# A minibinder against a Brix domain protein, mutant by mutant

The target is a probable Brix domain-containing ribosomal biogenesis protein from Methanothermobacter. The site spans several strands, the loops around them and part of a helix, and it mixes many arginines with acidic residues and leucines. The binder is a helical minibinder of 66 residues.

Target sequence: MLLTTSRKPSQRTRSFSQRLSRIMGWRYINRGKMSLRDVLIEARGPVAVVSERHGNPARITFLDERGGERGYILFNPSFEMKKPELADKAVRVSSCPPGSEGLCNLMGLEVDESSSRDAWSIRTDEEYAWVMELMDARGTPAGFKLLIRDFRVGE

Starting binder sequence: MTPAEQMLAAADAYLRNFTARQFGEIIERNPGEVEALEREAAAGDPDMQEAADAVEDIQELMELFQ

The two are predicted to dock like this:
Amino acid sequence: MLLTTSRKPSQRTRSFSQRLSRIMGWRYINRGKMSLRDVLIEARGPVAVVSERHGNPARITFLDERGGERGYILFNPSFEMKKPELADKAVRVSSCPPGSEGLCNLMGLEVDESSSRDAWSIRTDEEYAWVMELMDARGTPAGFKLLIRDFRVGE
Amino acid sequence: MTPAEQMLAAADAYLRNFTARQFGEIIERNPGEVEALEREAAAGDPDMQEAADAVEDIQELMELFQ
Repeated sequence: MLLTTSRKPSQRTRSFSQRLSRIMGWRYINRGKMSLRDVLIEARGPVAVVSERHGNPARITFLDERGGERGYILFNPSFEMKKPELADKAVRVSSCPPGSEGLCNLMGLEVDESSSRDAWSIRTDEEYAWVMELMDARGTPAGFKLLIRDFRVGE
Repeated sequence: MTPAEQMLAAADAYLRNFTARQFGEIIERNPGEVEALEREAAAGDPDMQEAADAVEDIQELMELFQ
């Protein structure tokens, strides 16, 4: 997976995208002056694009290697200035609760039920449809969340 | 609403519930509104610039869908 942003991203969107790519073990590139066609050529594989609203990350669009839309995630981020220290190259998910399988598939998450590793926690919420929260190896919140309003798989 | 504001609202709706194809179809059906949005963006309106960049990305994707 190659992660990039919309054109002219805010610093907040850039910081979010860089952190997400590190957590997921995805390649990250600065968008710069690249067209989306240029991004697809550079990736030679699937692409995720973070779009913003008023300088805040709001949507991740997932593209296949030919530019077909695999799906999207609509969210509000919540993350701290301090970067988490990660032991794994790609953080896994503790479980994919019923109804979240498409979300896990879009992000390419592997399930790891081990309690001794950093992991994504996916849960339902009263305000948001889903909350994805980064947990450290002790099961303590690591200060990085996606507050998911909705996701869609396919076109 | 002005034509530019109509296209801005469509870009905002894309960030909330549209697929790239759905937004692309709106763009294709409303060339006048796209042109008005692009003029406002060139005039320096930051919200119109953000929406125009999104429109350009979707137009590129629509070409690849062919």

The binder meets the site with helix 1, the loop leading into helix 2, and helix 4. All the structures and binding outcomes here come from computation, and none has been measured.

## Mutant 1

Consider leucine 15 to methionine with phenylalanine 18 to proline. In helix 1, the binder's Leu15 rests against target Arg53 and Arg59, while its loop residue Phe18 makes a backbone hydrogen bond to target Arg59. Relative to the starting design, predicted affinity is lowered.

The mutant cannot be placed reliably on the target. Proline lacks an amide hydrogen and restricts the backbone, so it may disturb the loop, but the methionine could also contribute.

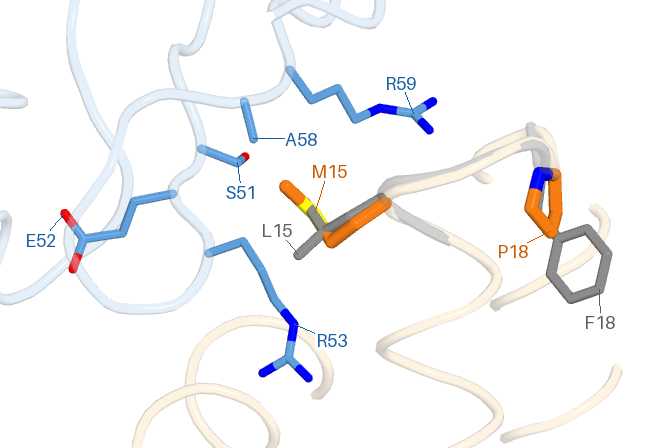
Leucine 15 to methionine and phenylalanine 18 to proline near target Arg53 and Arg59, with old side chains gray, new ones orange and target residues blue. Only one of the repeated predictions is pictured each time, with dashes for its possible hydrogen bonds; some don't hold up in repeat predictions, and the text doesn't count them.

## Mutant 2

Threonine 19 to glutamine changes a loop residue that only grazes target Arg59, Glu69, Tyr72 and Glu155. The mutation seems to hurt predicted binding.

No dependable complex emerges, and such faint contacts do not explain the loss. Perhaps the branched threonine helps shape the loop.

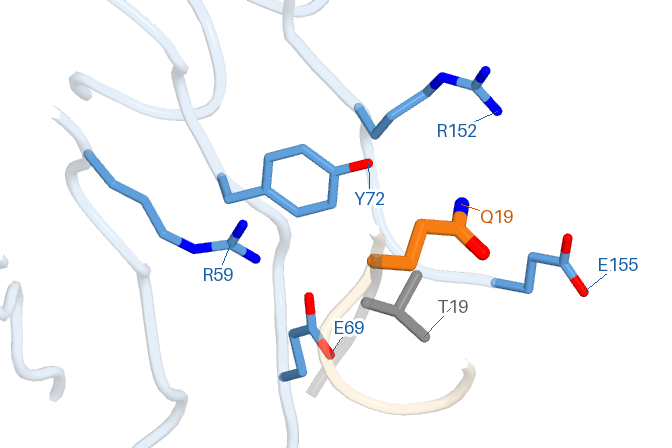
Threonine 19 to glutamine, with target Arg59, Glu69, Tyr72, Arg152 and Glu155.

## Mutant 3

This mutant combines threonine 19 to valine, alanine 20 to histidine, aspartate 47 to asparagine and aspartate 53 to tyrosine. Beside the lightly engaged Thr19, the binder's Ala20 in helix 2 makes a backbone hydrogen bond to target Glu69. In helix 4, its Asp47 hydrogen-bonds to target His54 and its Asp53 lies against target Arg7. The thing to know about this set is that it greatly weakens the modelled interaction.

The binder's position becomes uncertain. Removing acids beside a basic surface and adding bulky rings could both be costly.

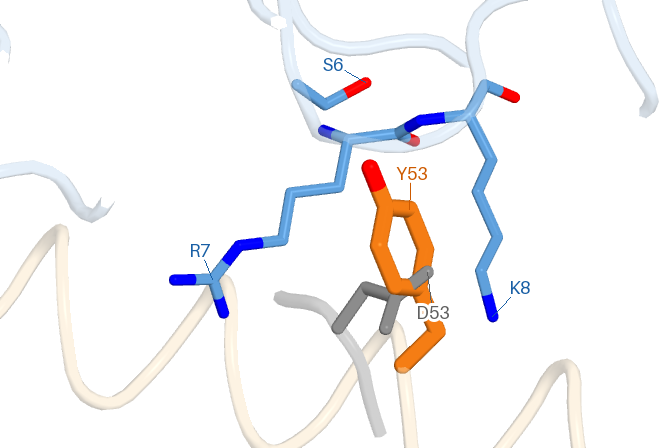
Aspartate 53 to tyrosine near target Ser6, Arg7 and Lys8, with the mutant laid onto the earlier design's pose.

## Mutant 4

Consider glutamate 60 to aspartate in helix 4. The glutamate forms a salt bridge with target Arg7, touches target Ser35 and hydrogen-bonds to the backbone of target Leu36. Against the starting design, still the best so far, predicted affinity is about the same.

The shorter acid keeps its hold on Ser35 and Leu36 but loses the salt bridge, and binder Asp12 stops packing against target Arg53. The retained contacts apparently suffice. The mutation is not kept.

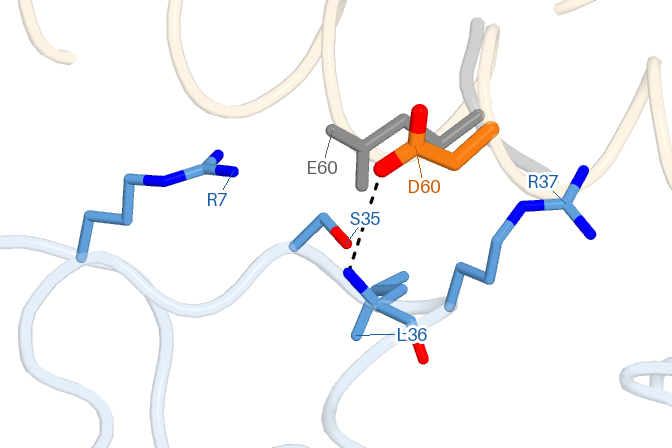
Glutamate 60 to aspartate, with target Arg7, Ser35, Leu36 and Arg37.

## Mutant 5

Phenylalanine 18 to tyrosine adds a hydroxyl to the loop residue whose backbone bonds to target Arg59. It seems not to matter for predicted binding, and phenylalanine stays.

Tyrosine makes the same backbone bond, and its hydroxyl finds no partner on the target, which probably explains the indifference.

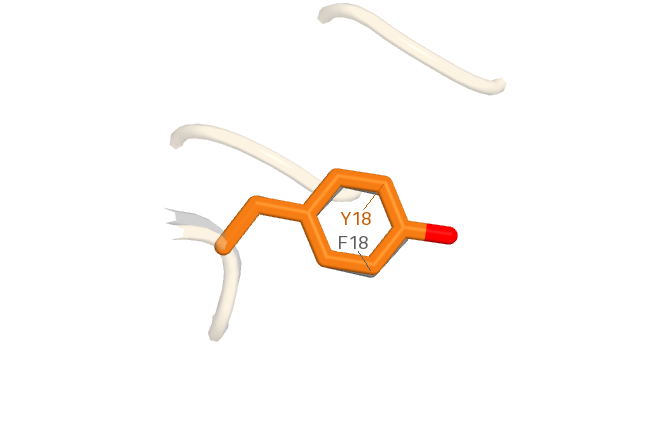
Phenylalanine 18 to tyrosine, with no target residue close enough to be drawn.

## Mutant 6

Alanine 54 to glutamate alters a helix 4 position that has no lasting contact with the target. The point about this mutation is that it strengthens the computed interaction.

Binder Glu54 hydrogen-bonds to target Ser51, and binder Asp47 gains a salt bridge with target Arg53. The longer side chain probably reaches a partner that alanine cannot, with a charge suited to this arginine-rich site. This becomes the best design so far.

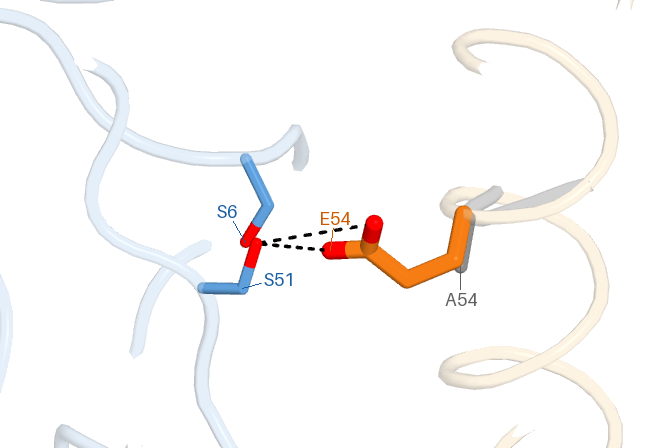
Alanine 54 to glutamate, with target Ser6 and Ser51.

## Mutant 7

Take leucine 61 to asparagine, where the helix 4 leucine nestles against target Leu36 and Leu63. Relative to the best design so far, predicted affinity falls sharply.

The binder no longer settles into a convincing position. A polar amide is presumably a poor cover for these target leucines, since it would give up water without finding hydrogen-bond partners.

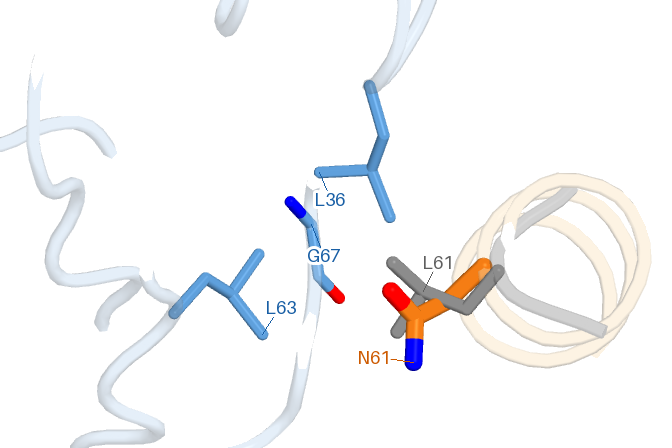
Leucine 61 to asparagine, with target Leu36, Leu63 and Gly67.

## Mutant 8

Aspartate 12 to glutamine neutralizes a helix 1 residue that leans on target Arg53 and forms a salt bridge with it. In the prediction, this seems to hurt binding.

Gln12 only brushes target Arg53 and His54. Binder Asp47 and Glu50 lose their salt bridges to that arginine, binder Arg16 brings a like charge near it, and binder Asn17 loses its backbone bond to target Tyr72. The aspartate likely steadies a wider network of charges.

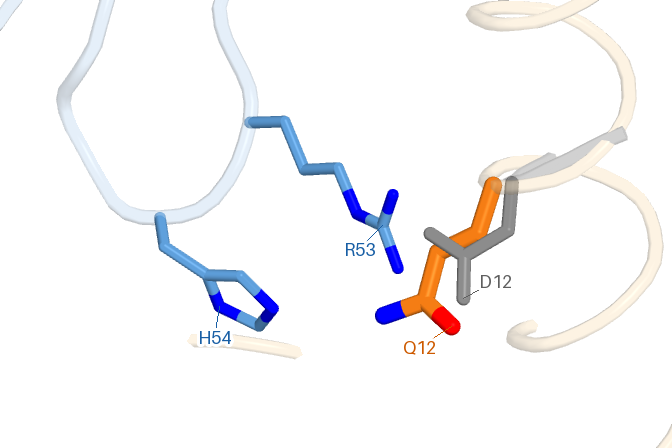
Aspartate 12 to glutamine, with target Arg53 and His54.

## Mutant 9

Here tyrosine 14 to tryptophan accompanies leucine 64 to glycine. Binder Tyr14, in helix 1, lies along target Arg59, makes a backbone bond to it, and hydrogen-bonds through its side chain to target Arg59 and Thr61. Binder Leu64, in helix 4, rests on target Arg37. The thing to know about the pair is that it weakens the predicted interaction.

Tryptophan keeps the packing and backbone bond but loses the side-chain bonds, and glycine makes no steady contact. Binder Asp47 also loses its bond to target His54, and binder Glu56 its packing against target Arg7. Either mutation could be responsible.

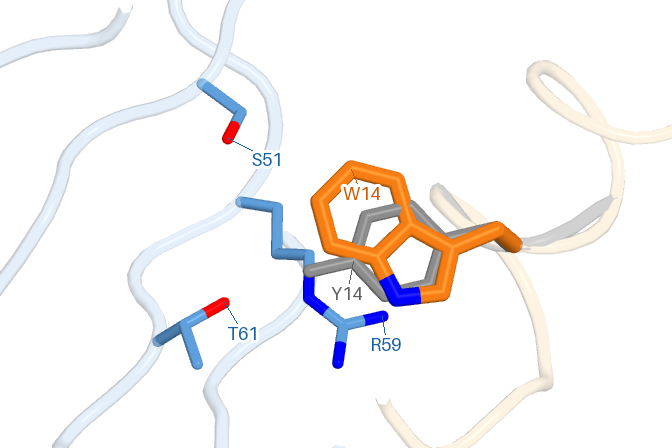
Tyrosine 14 to tryptophan, with target Ser51, Arg59 and Thr61.

## Mutant 10

Consider asparagine 17 to arginine, at the loop position whose backbone bonds to target Tyr72. Expected affinity is neither appreciably raised nor lowered, so asparagine stays.

The bond survives, probably because it needs no particular side chain. Binder Thr19 now packs against target Glu155, without evident benefit.

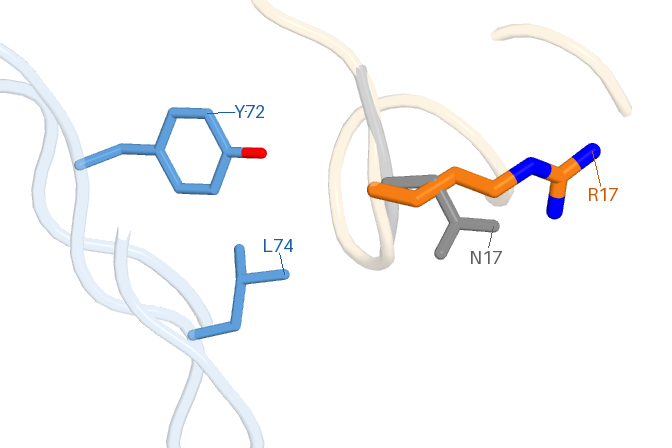
Asparagine 17 to arginine, with target Tyr72 and Leu74.

## Mutant 11

The mutations are tyrosine 14 to tryptophan, glutamate 50 to glycine, glutamate 54 to lysine and leucine 61 to glutamate. Binder Glu50, in helix 4, lies against the target's Glu52 and Arg53, pairs with that arginine, and bonds to the target backbone at His54 and Gly55. Binder Tyr14 engages target Arg59 and Thr61, Glu54 bonds to target Ser51, and Leu61 covers target Leu36 and Leu63. Together the mutations seem to hurt predicted binding badly.

No trustworthy arrangement is found. A charge facing the target leucines and a charge reversal at binder position 54 are plausible causes, though neither is isolated.

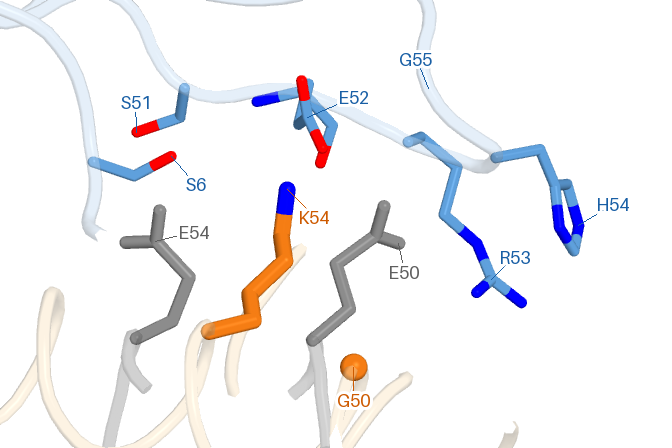
Glutamate 50 to glycine and glutamate 54 to lysine, laid onto the earlier design's pose, with target Ser6 and Ser51 through Gly55.

## Mutant 12

Asparagine 17 to glycine removes the side chain from the loop residue bonded to target Tyr72. What matters about this mutation is that it strengthens the modelled interaction, and it is carried forward.

The backbone bond persists and binder Thr19 packs against target Glu155. Arginine produced that same contact without a gain, so a likelier reason is that glycine lets the loop adopt a backbone shape less comfortable for other residues.

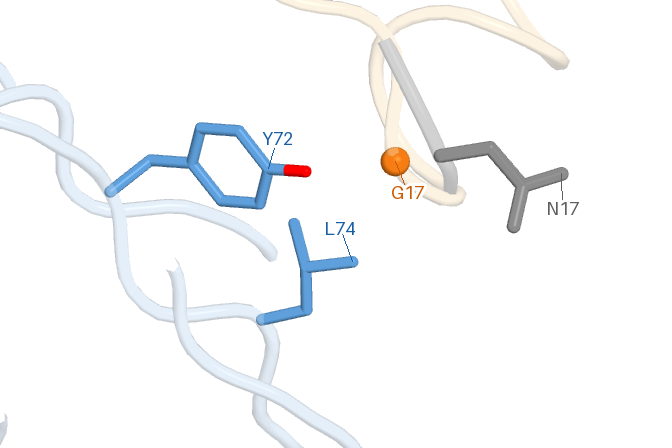
Asparagine 17 to glycine, with target Tyr72 and Leu74.

## Mutant 13

Consider phenylalanine 18 to leucine with glutamate 50 to glutamine. Binder Phe18 makes its backbone bond to target Arg59, and binder Glu50 engages target Arg53 through Gly55 while sitting near the like charge of target Glu52. Predicted affinity is raised greatly, making this the best design so far.

Leu18 keeps the backbone bond. Gln50 trades the glutamate's contacts for a hydrogen bond to the backbone of target Glu52, and binder Asp47 loses its bond to target His54. Relief of repulsion may help, or leucine may suit the loop better; the contacts cannot decide.

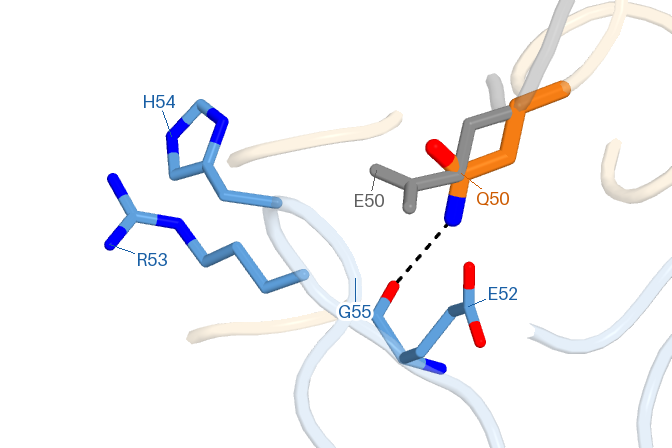
Glutamate 50 to glutamine, with target Glu52, Arg53, His54 and Gly55.

## Mutant 14

This mutant carries alanine 11 to tyrosine, alanine 20 to valine, glutamine 50 to glutamate and phenylalanine 65 to leucine. In the binder, Ala11 of helix 1 has no steady partner, Ala20 bonds to target Glu69, Gln50 bonds to target Glu52, and Phe65 of helix 4 skims target Gly67 through Glu69. The set seems to help predicted binding, and all of it is kept.

Tyr11 hydrogen-bonds to the backbone of target Glu52 and lies against target Arg53. Val20 adds packing against target Glu69, while Leu65 just grazes target Gly68. Glu50 recovers its earlier contacts, repulsion included. Binder Asp47 regains its salt bridge with target Arg53, and binder Arg16 no longer crowds that charge, although binder Asp53 loses a salt bridge to target Lys8. The added packing may explain the gain, but no single mutation can be credited.

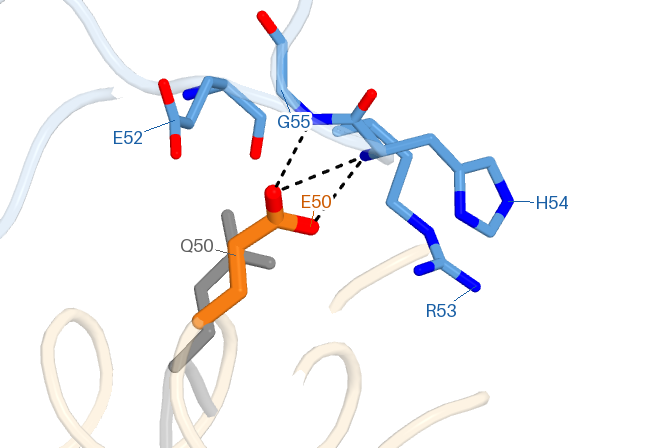
Glutamine 50 to glutamate, with target Glu52, Arg53, His54 and Gly55.

## Mutant 15

Glutamate 60 to aspartate comes up in this new background, where the glutamate packs and hydrogen-bonds along target Ser35, Leu36 and Arg37 and forms a salt bridge with the last. The thing to know is that it leaves the predicted interaction essentially alone.

Aspartate scarcely reaches target Ser35 and Leu36, so the contacts do not explain this tolerance. Glutamate stays.

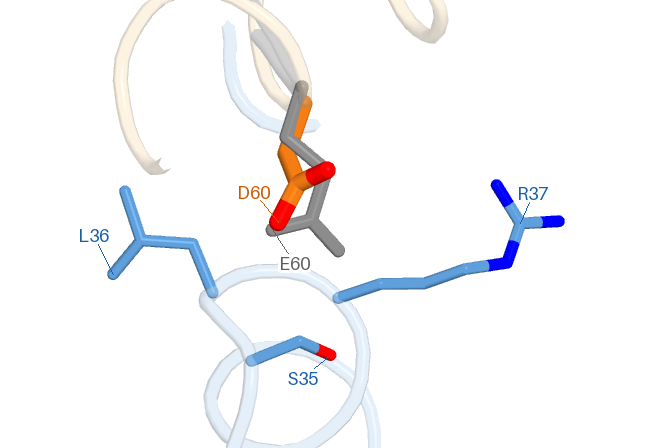
Glutamate 60 to aspartate, with target Ser35, Leu36 and Arg37.

## Mutant 16

Take glycine 17 to aspartate, glutamate 50 to tryptophan, aspartate 57 to proline and glutamate 60 to serine. Binder Asp57 forms salt bridges with target Arg7 and Arg31 and touches target Leu36. The binder's Gly17 bonds to target Tyr72, its Glu50 meets target Glu52 through Gly55, and its Glu60 meets target Ser35 through Arg37. Relative to the best design so far, computed affinity is much lower.

The complex cannot be modelled with confidence. Stripping acids from helix 4 while introducing a proline could spoil both its charge and its shape.

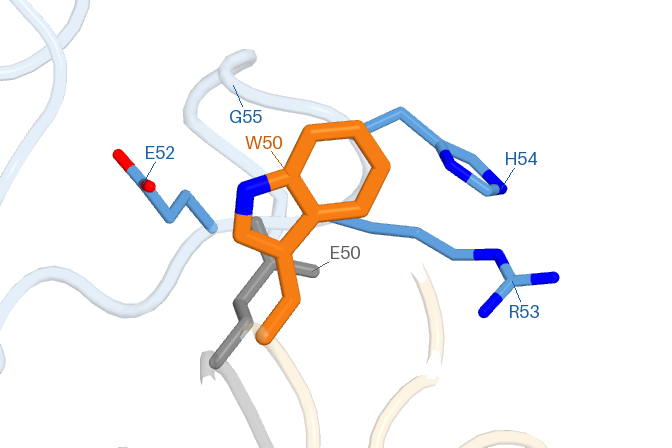
Glutamate 50 to tryptophan, with target Glu52, Arg53, His54 and Gly55.

## Mutant 17

Tyrosine 14 to glutamate replaces the side chain that lies along target Arg59 and hydrogen-bonds to it and to target Thr61. This seems to hurt predicted binding severely.

Glu14 keeps the backbone bond and packing with Arg59 and adds a salt bridge to it, while binder Asp53 pairs with target Lys8. However, the tyrosine's side-chain hydrogen bonds disappear, as does the bond from binder Glu54 to target Ser51. Charge pairing apparently cannot replace a ring with a well-placed hydroxyl.

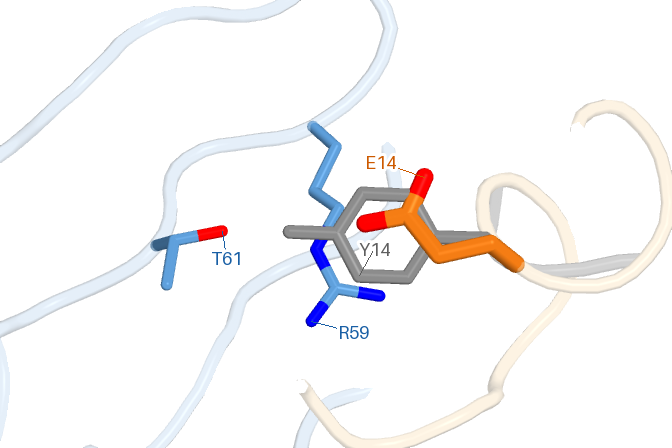
Tyrosine 14 to glutamate, with target Arg59 and Thr61.

## What this target wants from a binder

The best design overall is mutant 14, which is predicted to bind far better than the start and has a confidently modelled interface. It differs from the start by Tyr11, Gly17, Leu18, Val20, Glu54 and Leu65.

Final binder sequence: MTPAEQMLAAYDAYLRGLTVRQFGEIIERNPGEVEALEREAAAGDPDMQEAADEVEDIQELMELLQ

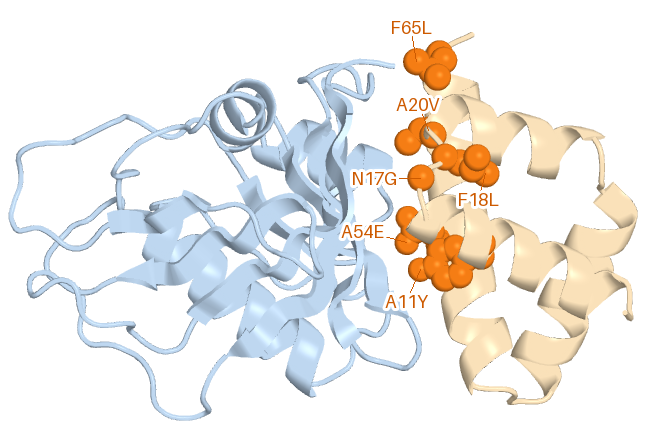
The whole final complex, with the target pale blue, the binder pale orange and side chains that differ from the start as orange spheres.

The predictions favor tyrosine at binder position 14, against target Arg59 and Thr61, and a hydrophobic leucine at 61, over target Leu36 and Leu63. They favor acids at binder position 12, facing target Arg53, and at 54, reaching target Ser51. The binder's loop attaches largely through its backbone and does best with glycine at 17 and threonine at 19.

The binder's Tyr11, Leu18, Val20 and Leu65 are supported only as parts of combinations, as is keeping Asp57 opposite target Arg7 and Arg31. Binder position 60 accepts either acid, and both glutamate and glutamine at 50 appear in improved designs.

The predictions argue against a polar residue at binder position 61, an acid at 14, and glutamine at 12 or 19. Less directly, they disfavor proline in the contacting loop or helix 4, and removing several of that helix's acids at once.